The target is the ribosomal processing cysteine protease Prp from Clostridia.

Target sequence: MITAKFVYSGDVITEFSVSGHSGSAERGKDIICSAVSSAAYMTVNTLTEIMLLNPEITEKDGFLGIRLTQKEAAAANDLLRGFELHLKELSEIYPNYIKIERGAE

Starting minibinder: SRPRREFMRRMFENLYNIGEELLEELEDVDPDSEDAEEARRFLRLIAIEFRNIRRNFGISDDRAEELLEEIEEV

Modelled complex:
Amino acid sequence: MITAKFVYSGDVITEFSVSGHSGSAERGKDIICSAVSSAAYMTVNTLTEIMLLNPEITEKDGFLGIRLTQKEAAAANDLLRGFELHLKELSEIYPNYIKIERGAE
Amino acid sequence: SRPRREFMRRMFENLYNIGEELLEELEDVDPDSEDAEEARRFLRLIAIEFRNIRRNFGISDDRAEELLEEIEEV
Repeated sequence: MITAKFVYSGDVITEFSVSGHSGSAERGKDIICSAVSSAAYMTVNTLTEIMLLNPEITEKDGFLGIRLTQKEAAAANDLLRGFELHLKELSEIYPNYIKIERGAE
Repeated sequence: SRPRREFMRRMFENLYNIGEELLEELEDVDPDSEDAEEARRFLRLIAIEFRNIRRNFGISDDRAEELLEEIEEV
């Protein structure tokens, strides 16, 4: 199970994390893990290389976490909402592989 | 960054290997079976990811391009 978490402050996403995307023996999970990882890293690269933001990044085996200041998150909100939408659509197609969680603070 | 690009290169190689296995399996099963349809669904997802990896990270090679052409035929 791949879990993506999105943390909102008001209407703005300020944090997200993806976990459970490390390699596995199950072929379907490996394919879906690649799709989620590709989207997540494209999002991170857009933040750092295109928008030139400096998010707090936590990377470890099977986990990627991103935290933005409120100002940075407001600037990037359309991108982050697009990433959330993308993963929600994947989770509707592959509900046994992807879980989307929302938090607020 | 170079660590994120290297991670995506490893995922690219893994997807290629899975794609080849699925194409070989399709040769041996009833094309109207549930197994064939599941394999086609996974192959279509692999094709999407190859295109995303190429576009977003500049990672591709001739064998992946041949695999993409084969996937479009299934």

All structures and all changes in binding described here come from computation, not from experiment.

## Mutant 1: p.Leu15Phe/p.Val74Ser

The starting design is the first reference, the best design so far, and has no reliable placement on Prp. Its Leu15, in helix 1, becomes aromatic, and its terminal Val74 becomes small and polar. Predicted affinity decreases. The mutant cannot be placed reliably either, so no contact explains the loss.

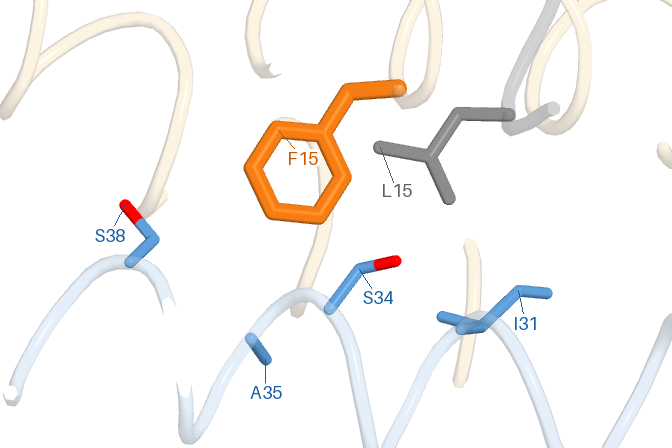
The p.Leu15Phe swap, with the old side chain gray, the new one orange, and target Ile31, Ser34, Ala35 and Ser38 blue. These views use one predicted model apiece and draw its polar contacts as dashes; some don't hold up in repeat predictions, and the text doesn't count them.

## Mutant 2: p.Leu15Ala/p.Ile18Leu

In the binder's first helix, the Leu15 side chain shrinks to a methyl group and Ile18 changes its branching. This mutant scores below the reference. Both new residues generally suit helices, but that is not enough here to define a binding mode.

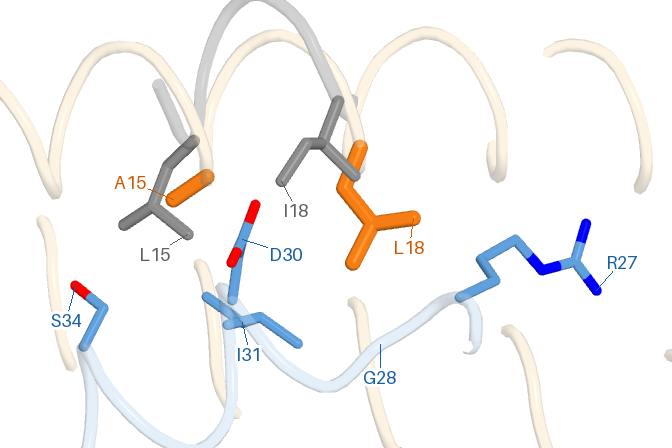
The p.Leu15Ala/p.Ile18Leu swaps, with target Arg27, Asp30, Ile31 and Ser34.

## Mutant 3: p.Ile18Arg/p.Glu49Lys

Basic residues replace the binder's hydrophobic Ile18 and, in helix 2, its acidic Glu49. Predicted affinity falls. The binder becomes more positive, but its position stays uncertain, and neither swap can be blamed alone.

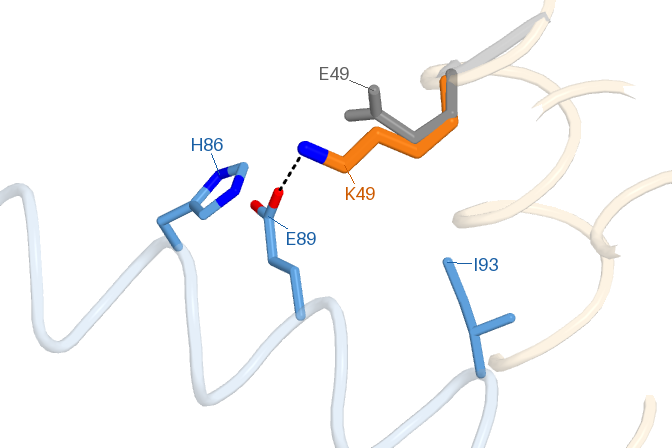
The p.Glu49Lys swap, with the old binder overlaid on the new pose, beside target His86, Glu89 and Ile93.

## Mutant 4: p.Glu25Tyr/p.Glu49Trp

Two binder glutamates, in helices 1 and 2, become large aromatics. The pair is predicted to weaken binding. Rings can bury more surface than carboxylates, but they need a matching site, and no dependable fit emerges.

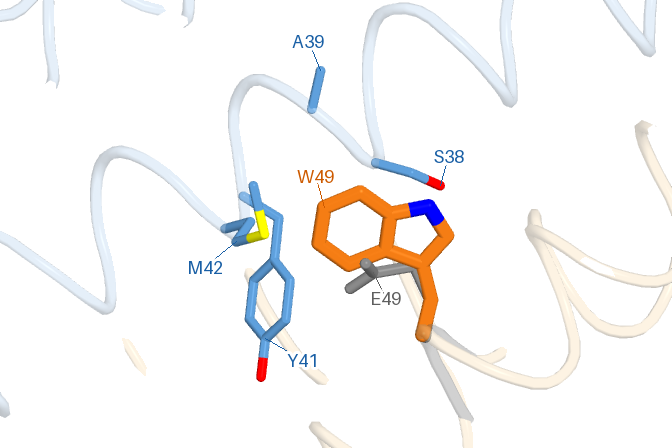
The p.Glu49Trp swap, with the old binder overlaid on the new pose, beside target Ser38, Tyr41 and Met42.

## Mutant 5: p.Met11Leu/p.Phe57Gln

Branched leucine replaces the binder's flexible Met11 in helix 1, while Phe57 in helix 2 trades its ring for a polar amide. Predicted affinity decreases. With the docking unresolved, the cause remains open.

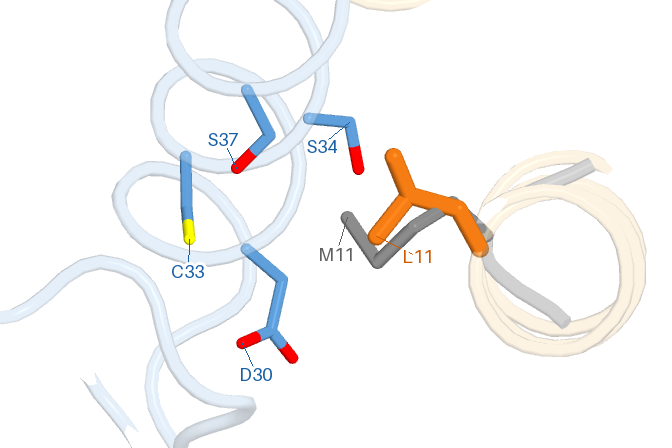
The p.Met11Leu swap, with target Asp30, Cys33, Ser34 and Ser37.

## Mutant 6: p.Leu15Met/p.Glu21Asp

Both swaps in binder helix 1 are conservative: position 15 stays hydrophobic, and position 21 keeps its charge on a shorter side chain. The result scores below the reference, with no trustworthy contacts to show why.

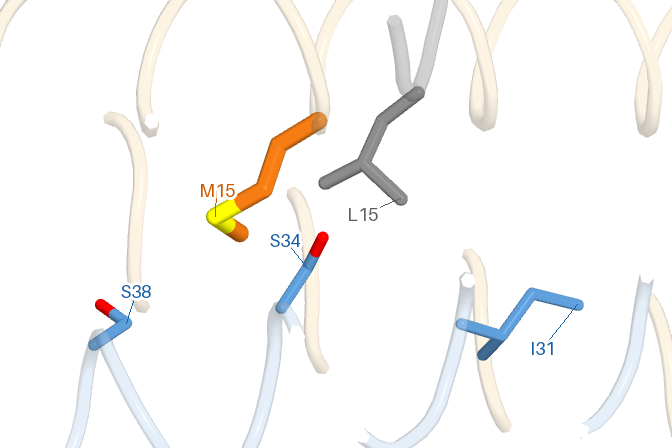
The p.Leu15Met swap, with target Ile31, Ser34 and Ser38.

## Mutant 7: p.Glu25Gln/p.Ile46Leu

Binder Glu25 loses its charge while keeping its size, and Ile46 in helix 2 becomes its isomer leucine. Predicted affinity falls, and how the two proteins meet is still unclear.

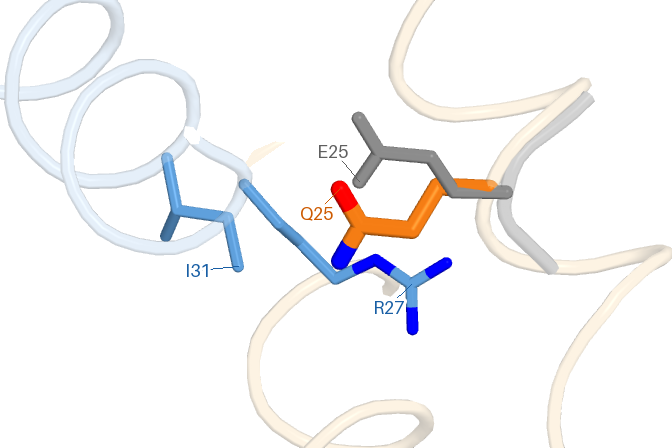
The p.Glu25Gln swap, with the old binder overlaid on the new pose, beside target Arg27 and Ile31.

## Mutant 8: p.Ile46Glu

A carboxylate replaces the binder's hydrophobic Ile46. This swap is predicted to weaken binding. Burying a charge is costly, so the position may need a nonpolar residue, although the modelled complex is too uncertain to confirm this.

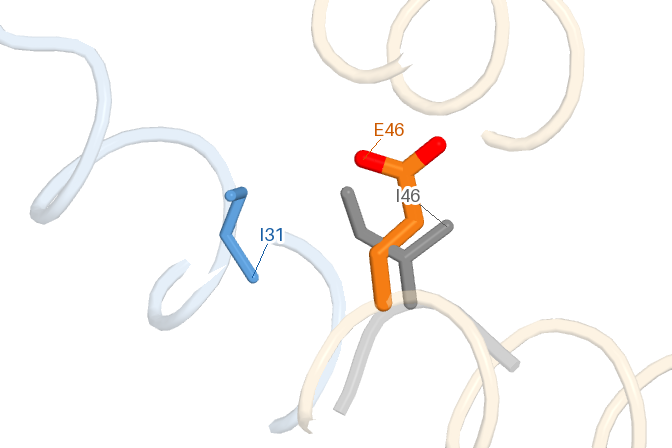
The p.Ile46Glu swap, with target Ile31.

## Mutant 9: p.Met11Trp

Binder Met11 becomes a broad, rigid tryptophan. The mutant scores below the reference. The ring may be hard to accommodate, but there is no settled interface against which to check that idea.

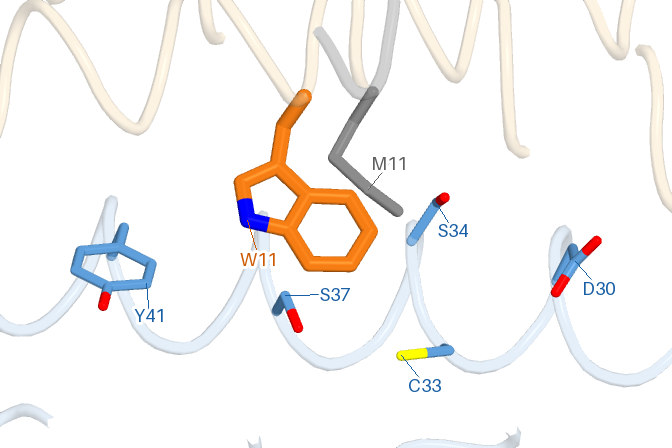
The p.Met11Trp swap, with target Cys33, Ser34, Ser37 and Tyr41.

## Mutant 10: p.Met8Ile/p.Asn14Tyr

In binder helix 1, Met8 becomes beta-branched and Asn14 becomes aromatic. Predicted affinity decreases. The binder's placement remains doubtful, and the two effects cannot be separated.

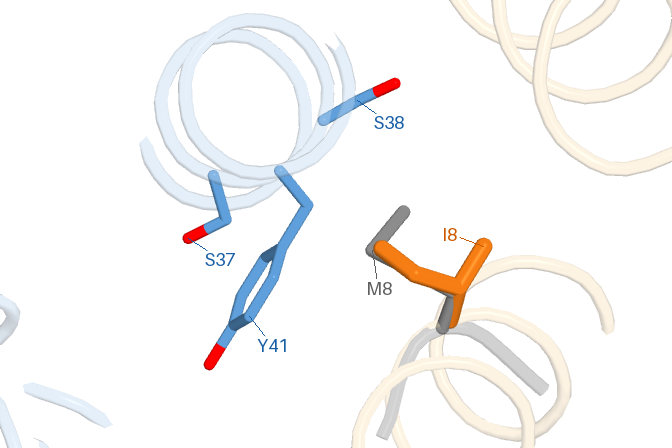
The p.Met8Ile swap, with target Ser37, Ser38 and Tyr41.

## Mutant 11: p.Leu45Phe/p.Ile46Phe

Two aliphatic neighbours in binder helix 2 become phenylalanines. Together they are predicted to weaken binding. The extra hydrophobic bulk yields no convincing complex, and the starting design remains the reference.

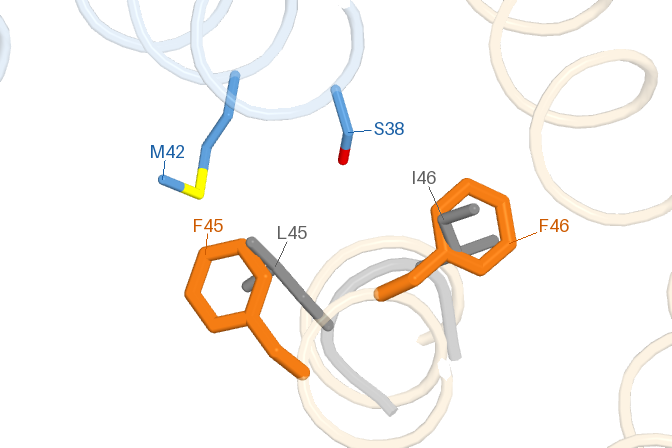
The p.Leu45Phe/p.Ile46Phe swaps, with the old binder overlaid on the new pose, beside target Ser38 and Met42.

## Mutant 12: p.Pro3Tyr/p.Arg4Gly

In the binder's N-terminal loop, rigid Pro3 becomes tyrosine and Arg4 loses its side chain. Neither has assignable contacts beforehand. Predicted affinity increases, and this mutant becomes the reference.

The binder now takes a well-defined position. Its Tyr3 lies against target Tyr41, Val44 and Ile57 and makes a backbone hydrogen bond with target Asn45, while its Gly4 only grazes target Tyr41 and Glu59. Removing proline and adding glycine both free the backbone, which may let the loop settle onto Prp. The credit belongs to the pair.

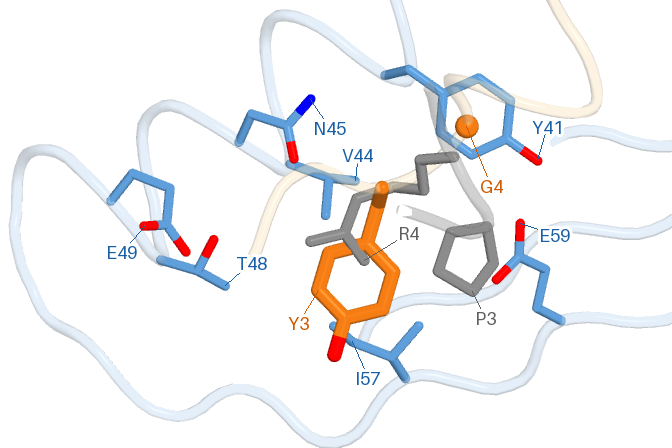
The p.Pro3Tyr/p.Arg4Gly swaps, with target Tyr41, Val44, Asn45, Ile57 and Glu59.

## Mutant 13: p.Phe42Trp

Phe42, in binder helix 2, rests on target Gly28 and Ile31. With tryptophan in its place, predicted affinity rises, and the swap is carried forward.

Trp42 keeps both contacts and also reaches target Ile32, Tyr94 and Tyr97. The larger indole probably covers a hydrophobic and aromatic patch that the phenyl ring only partly spans.

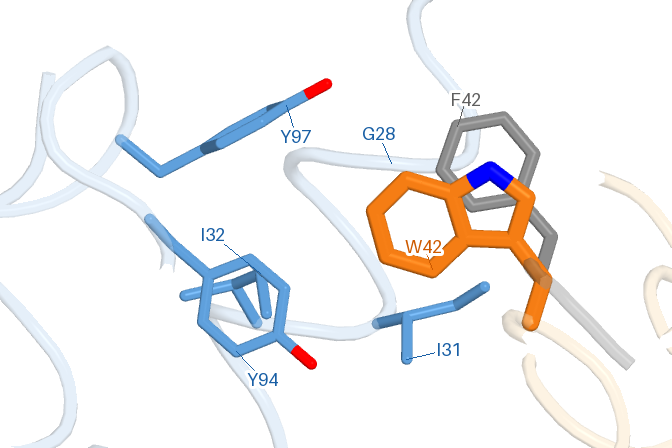
The p.Phe42Trp swap, with target Gly28, Ile31, Ile32, Tyr94 and Tyr97.

## Mutant 14: p.Met8Thr/p.Met11Asp

Two methionines in binder helix 1 become shorter, polar residues. Met8 contacts target Ser37, Ser38 and Tyr41, and Met11 contacts target Cys33 and Ser34. The mutant scores far above the reference and replaces it.

Thr8 merely brushes target Tyr41, and Asp11 retains target Ser34. The new contacts arise elsewhere: binder Phe7 leaves target His21, Ser37 and Tyr41 for Glu59 and Lys60, and binder Gly4 gains a backbone hydrogen bond to target Glu59. Shorter side chains facing this serine-rich surface may let the binder's N-terminal end sit better against the target strand.

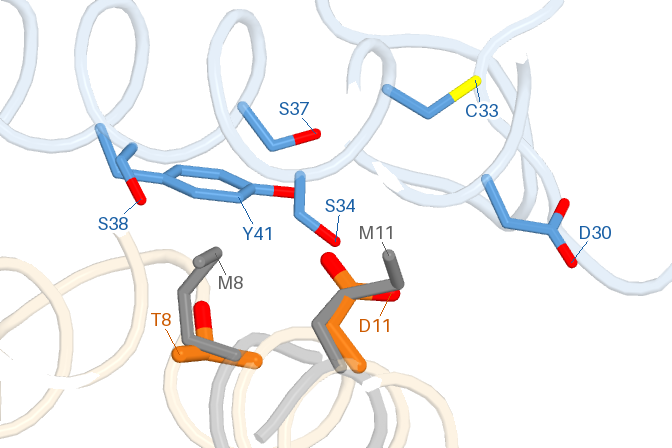
The p.Met8Thr/p.Met11Asp swaps, with target Cys33, Ser34, Ser37, Ser38 and Tyr41.

## Mutant 15: p.Tyr3Lys

Lysine replaces binder Tyr3, which lies against target Tyr41, Val44 and Ile57 and has a backbone hydrogen bond to Asn45. Predicted affinity falls, so tyrosine stays.

Lys3 keeps all these partners, but a slender, charged chain probably covers them less well than a ring. Elsewhere, binder Asn56 gains target Met42, while binder Phe7 and Glu49 lose target Lys60 and Ser34, respectively. Touching the same residues does not guarantee an equally good fit.

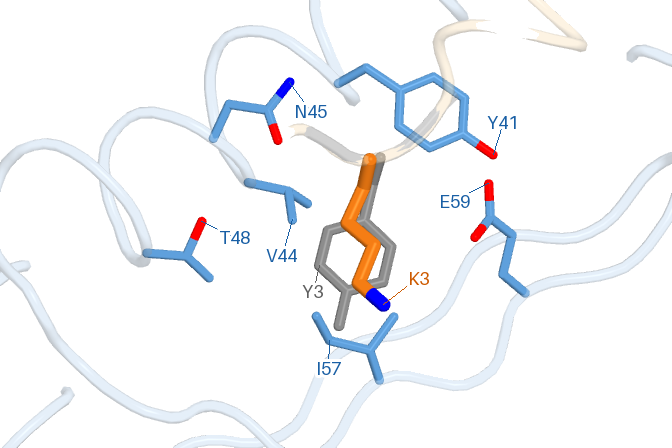
The p.Tyr3Lys swap, with target Tyr41, Val44, Asn45 and Ile57.

## Mutant 16: p.Thr8Met

Binder Thr8, in marginal contact with target Tyr41, returns to methionine while Asp11 stays. The reversal is predicted to weaken binding and is not kept.

Met8 regains target Ser37 and Ser38, but binder Phe7 shifts back from the strand to target His21, Ser37 and Tyr41, and binder Gly4 loses its hydrogen bond. This isolates a contribution from position 8: threonine seems to help by leaving room for its neighbours' interactions.

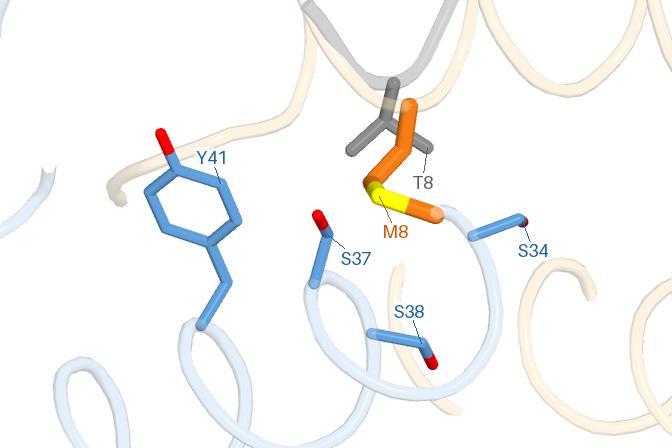
The p.Thr8Met swap, with target Ser34, Ser37, Ser38 and Tyr41.

## Mutant 17: p.Gly4Leu/p.Leu22Ile

Binder Gly4, hydrogen-bonded to target Glu59, becomes leucine, and binder Leu22, which meets target Arg27 from helix 1, becomes isoleucine. Predicted affinity decreases sharply, and the reference stands.

The binder no longer docks in a defined way. A side chain at position 4 may crowd the loop or restrict its backbone, though beta-branching at position 22 could also contribute.

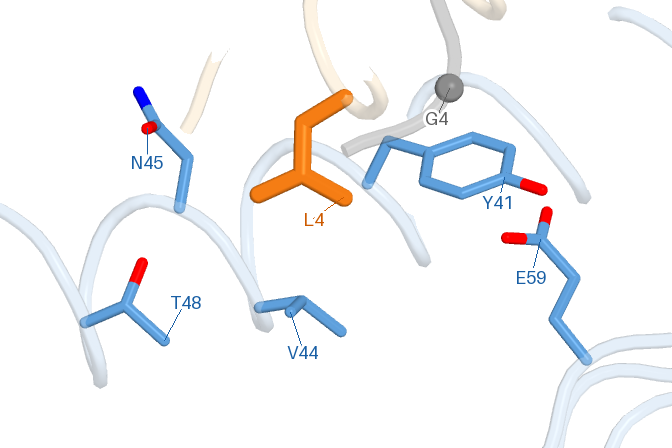
The p.Gly4Leu swap, with target Tyr41, Val44, Asn45 and Glu59.

## Mutant 18: p.Ile18Met/p.Glu25Ser

Binder Ile18, touching target Arg27 and Ile31, becomes methionine, and binder Glu25, salt-bridged to the same arginine, becomes serine. This mutant scores far below the reference.

Met18 keeps both partners and adds target Asp30, but Ser25 makes no lasting contact, and binder Asn14 loses its hydrogen bond to Asp30. The lost polar interactions probably outweigh the added packing, although neither swap is tested alone.

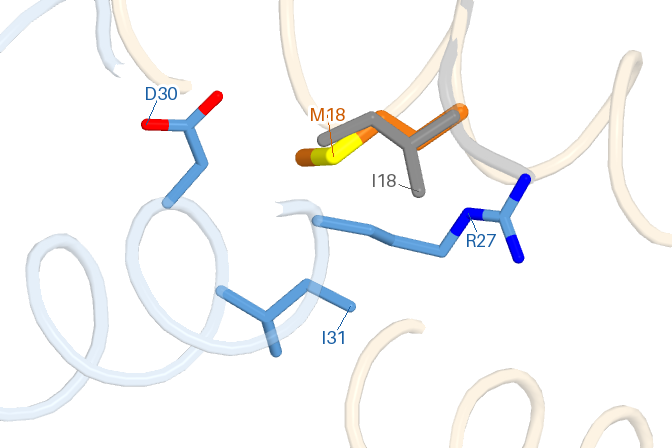
The p.Ile18Met swap, with target Arg27, Asp30 and Ile31.

## What Prp wants from a binder

The best design is mutant 14, which carries p.Pro3Tyr/p.Arg4Gly/p.Met8Thr/p.Met11Asp/p.Phe42Trp and scores far above the start.

Final sequence: SRYGREFTRRDFENLYNIGEELLEELEDVDPDSEDAEEARRWLRLIAIEFRNIRRNFGISDDRAEELLEEIEEV

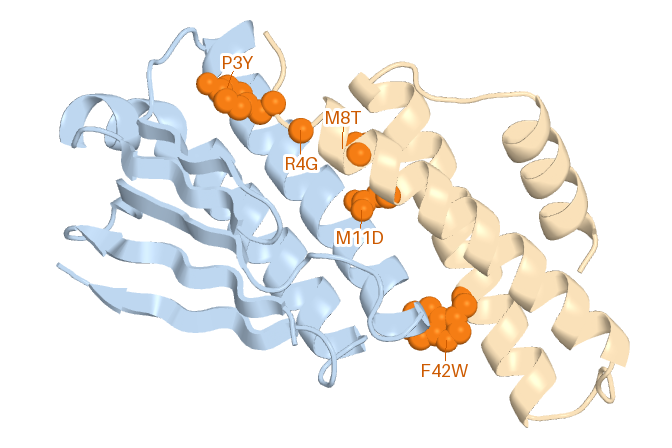
The final complex, with the target pale blue, the binder pale orange, and side chains that differ from the start as orange spheres.

The predictions favor two aromatic anchors on the binder: Tyr3 against target Tyr41, Val44 and Ile57, and Trp42 across target Gly28, Ile31, Ile32, Tyr94 and Tyr97. They also favor glycine at binder position 4 and short polar residues at 8 and 11, with Phe7 lying along target Glu59 to Asp61. Of those three swaps, only the one at position 8 is tested separately.

In the modelled interface, the binder's aliphatic Leu15, Ile18, Leu45 and Ile46 surround target Ile31. Polar pairs complete the fit: binder Arg10 and Glu25 form salt bridges with target Asp61 and Arg27, and binder Asn14 and Glu49 hydrogen-bond to target Asp30 and Ser38, respectively.

The predictions argue against lysine at binder position 3, methionine at 8, tryptophan at 11 and glutamate at 46. Paired swaps also suggest avoiding bulk at position 4 and loss of the acid at 25.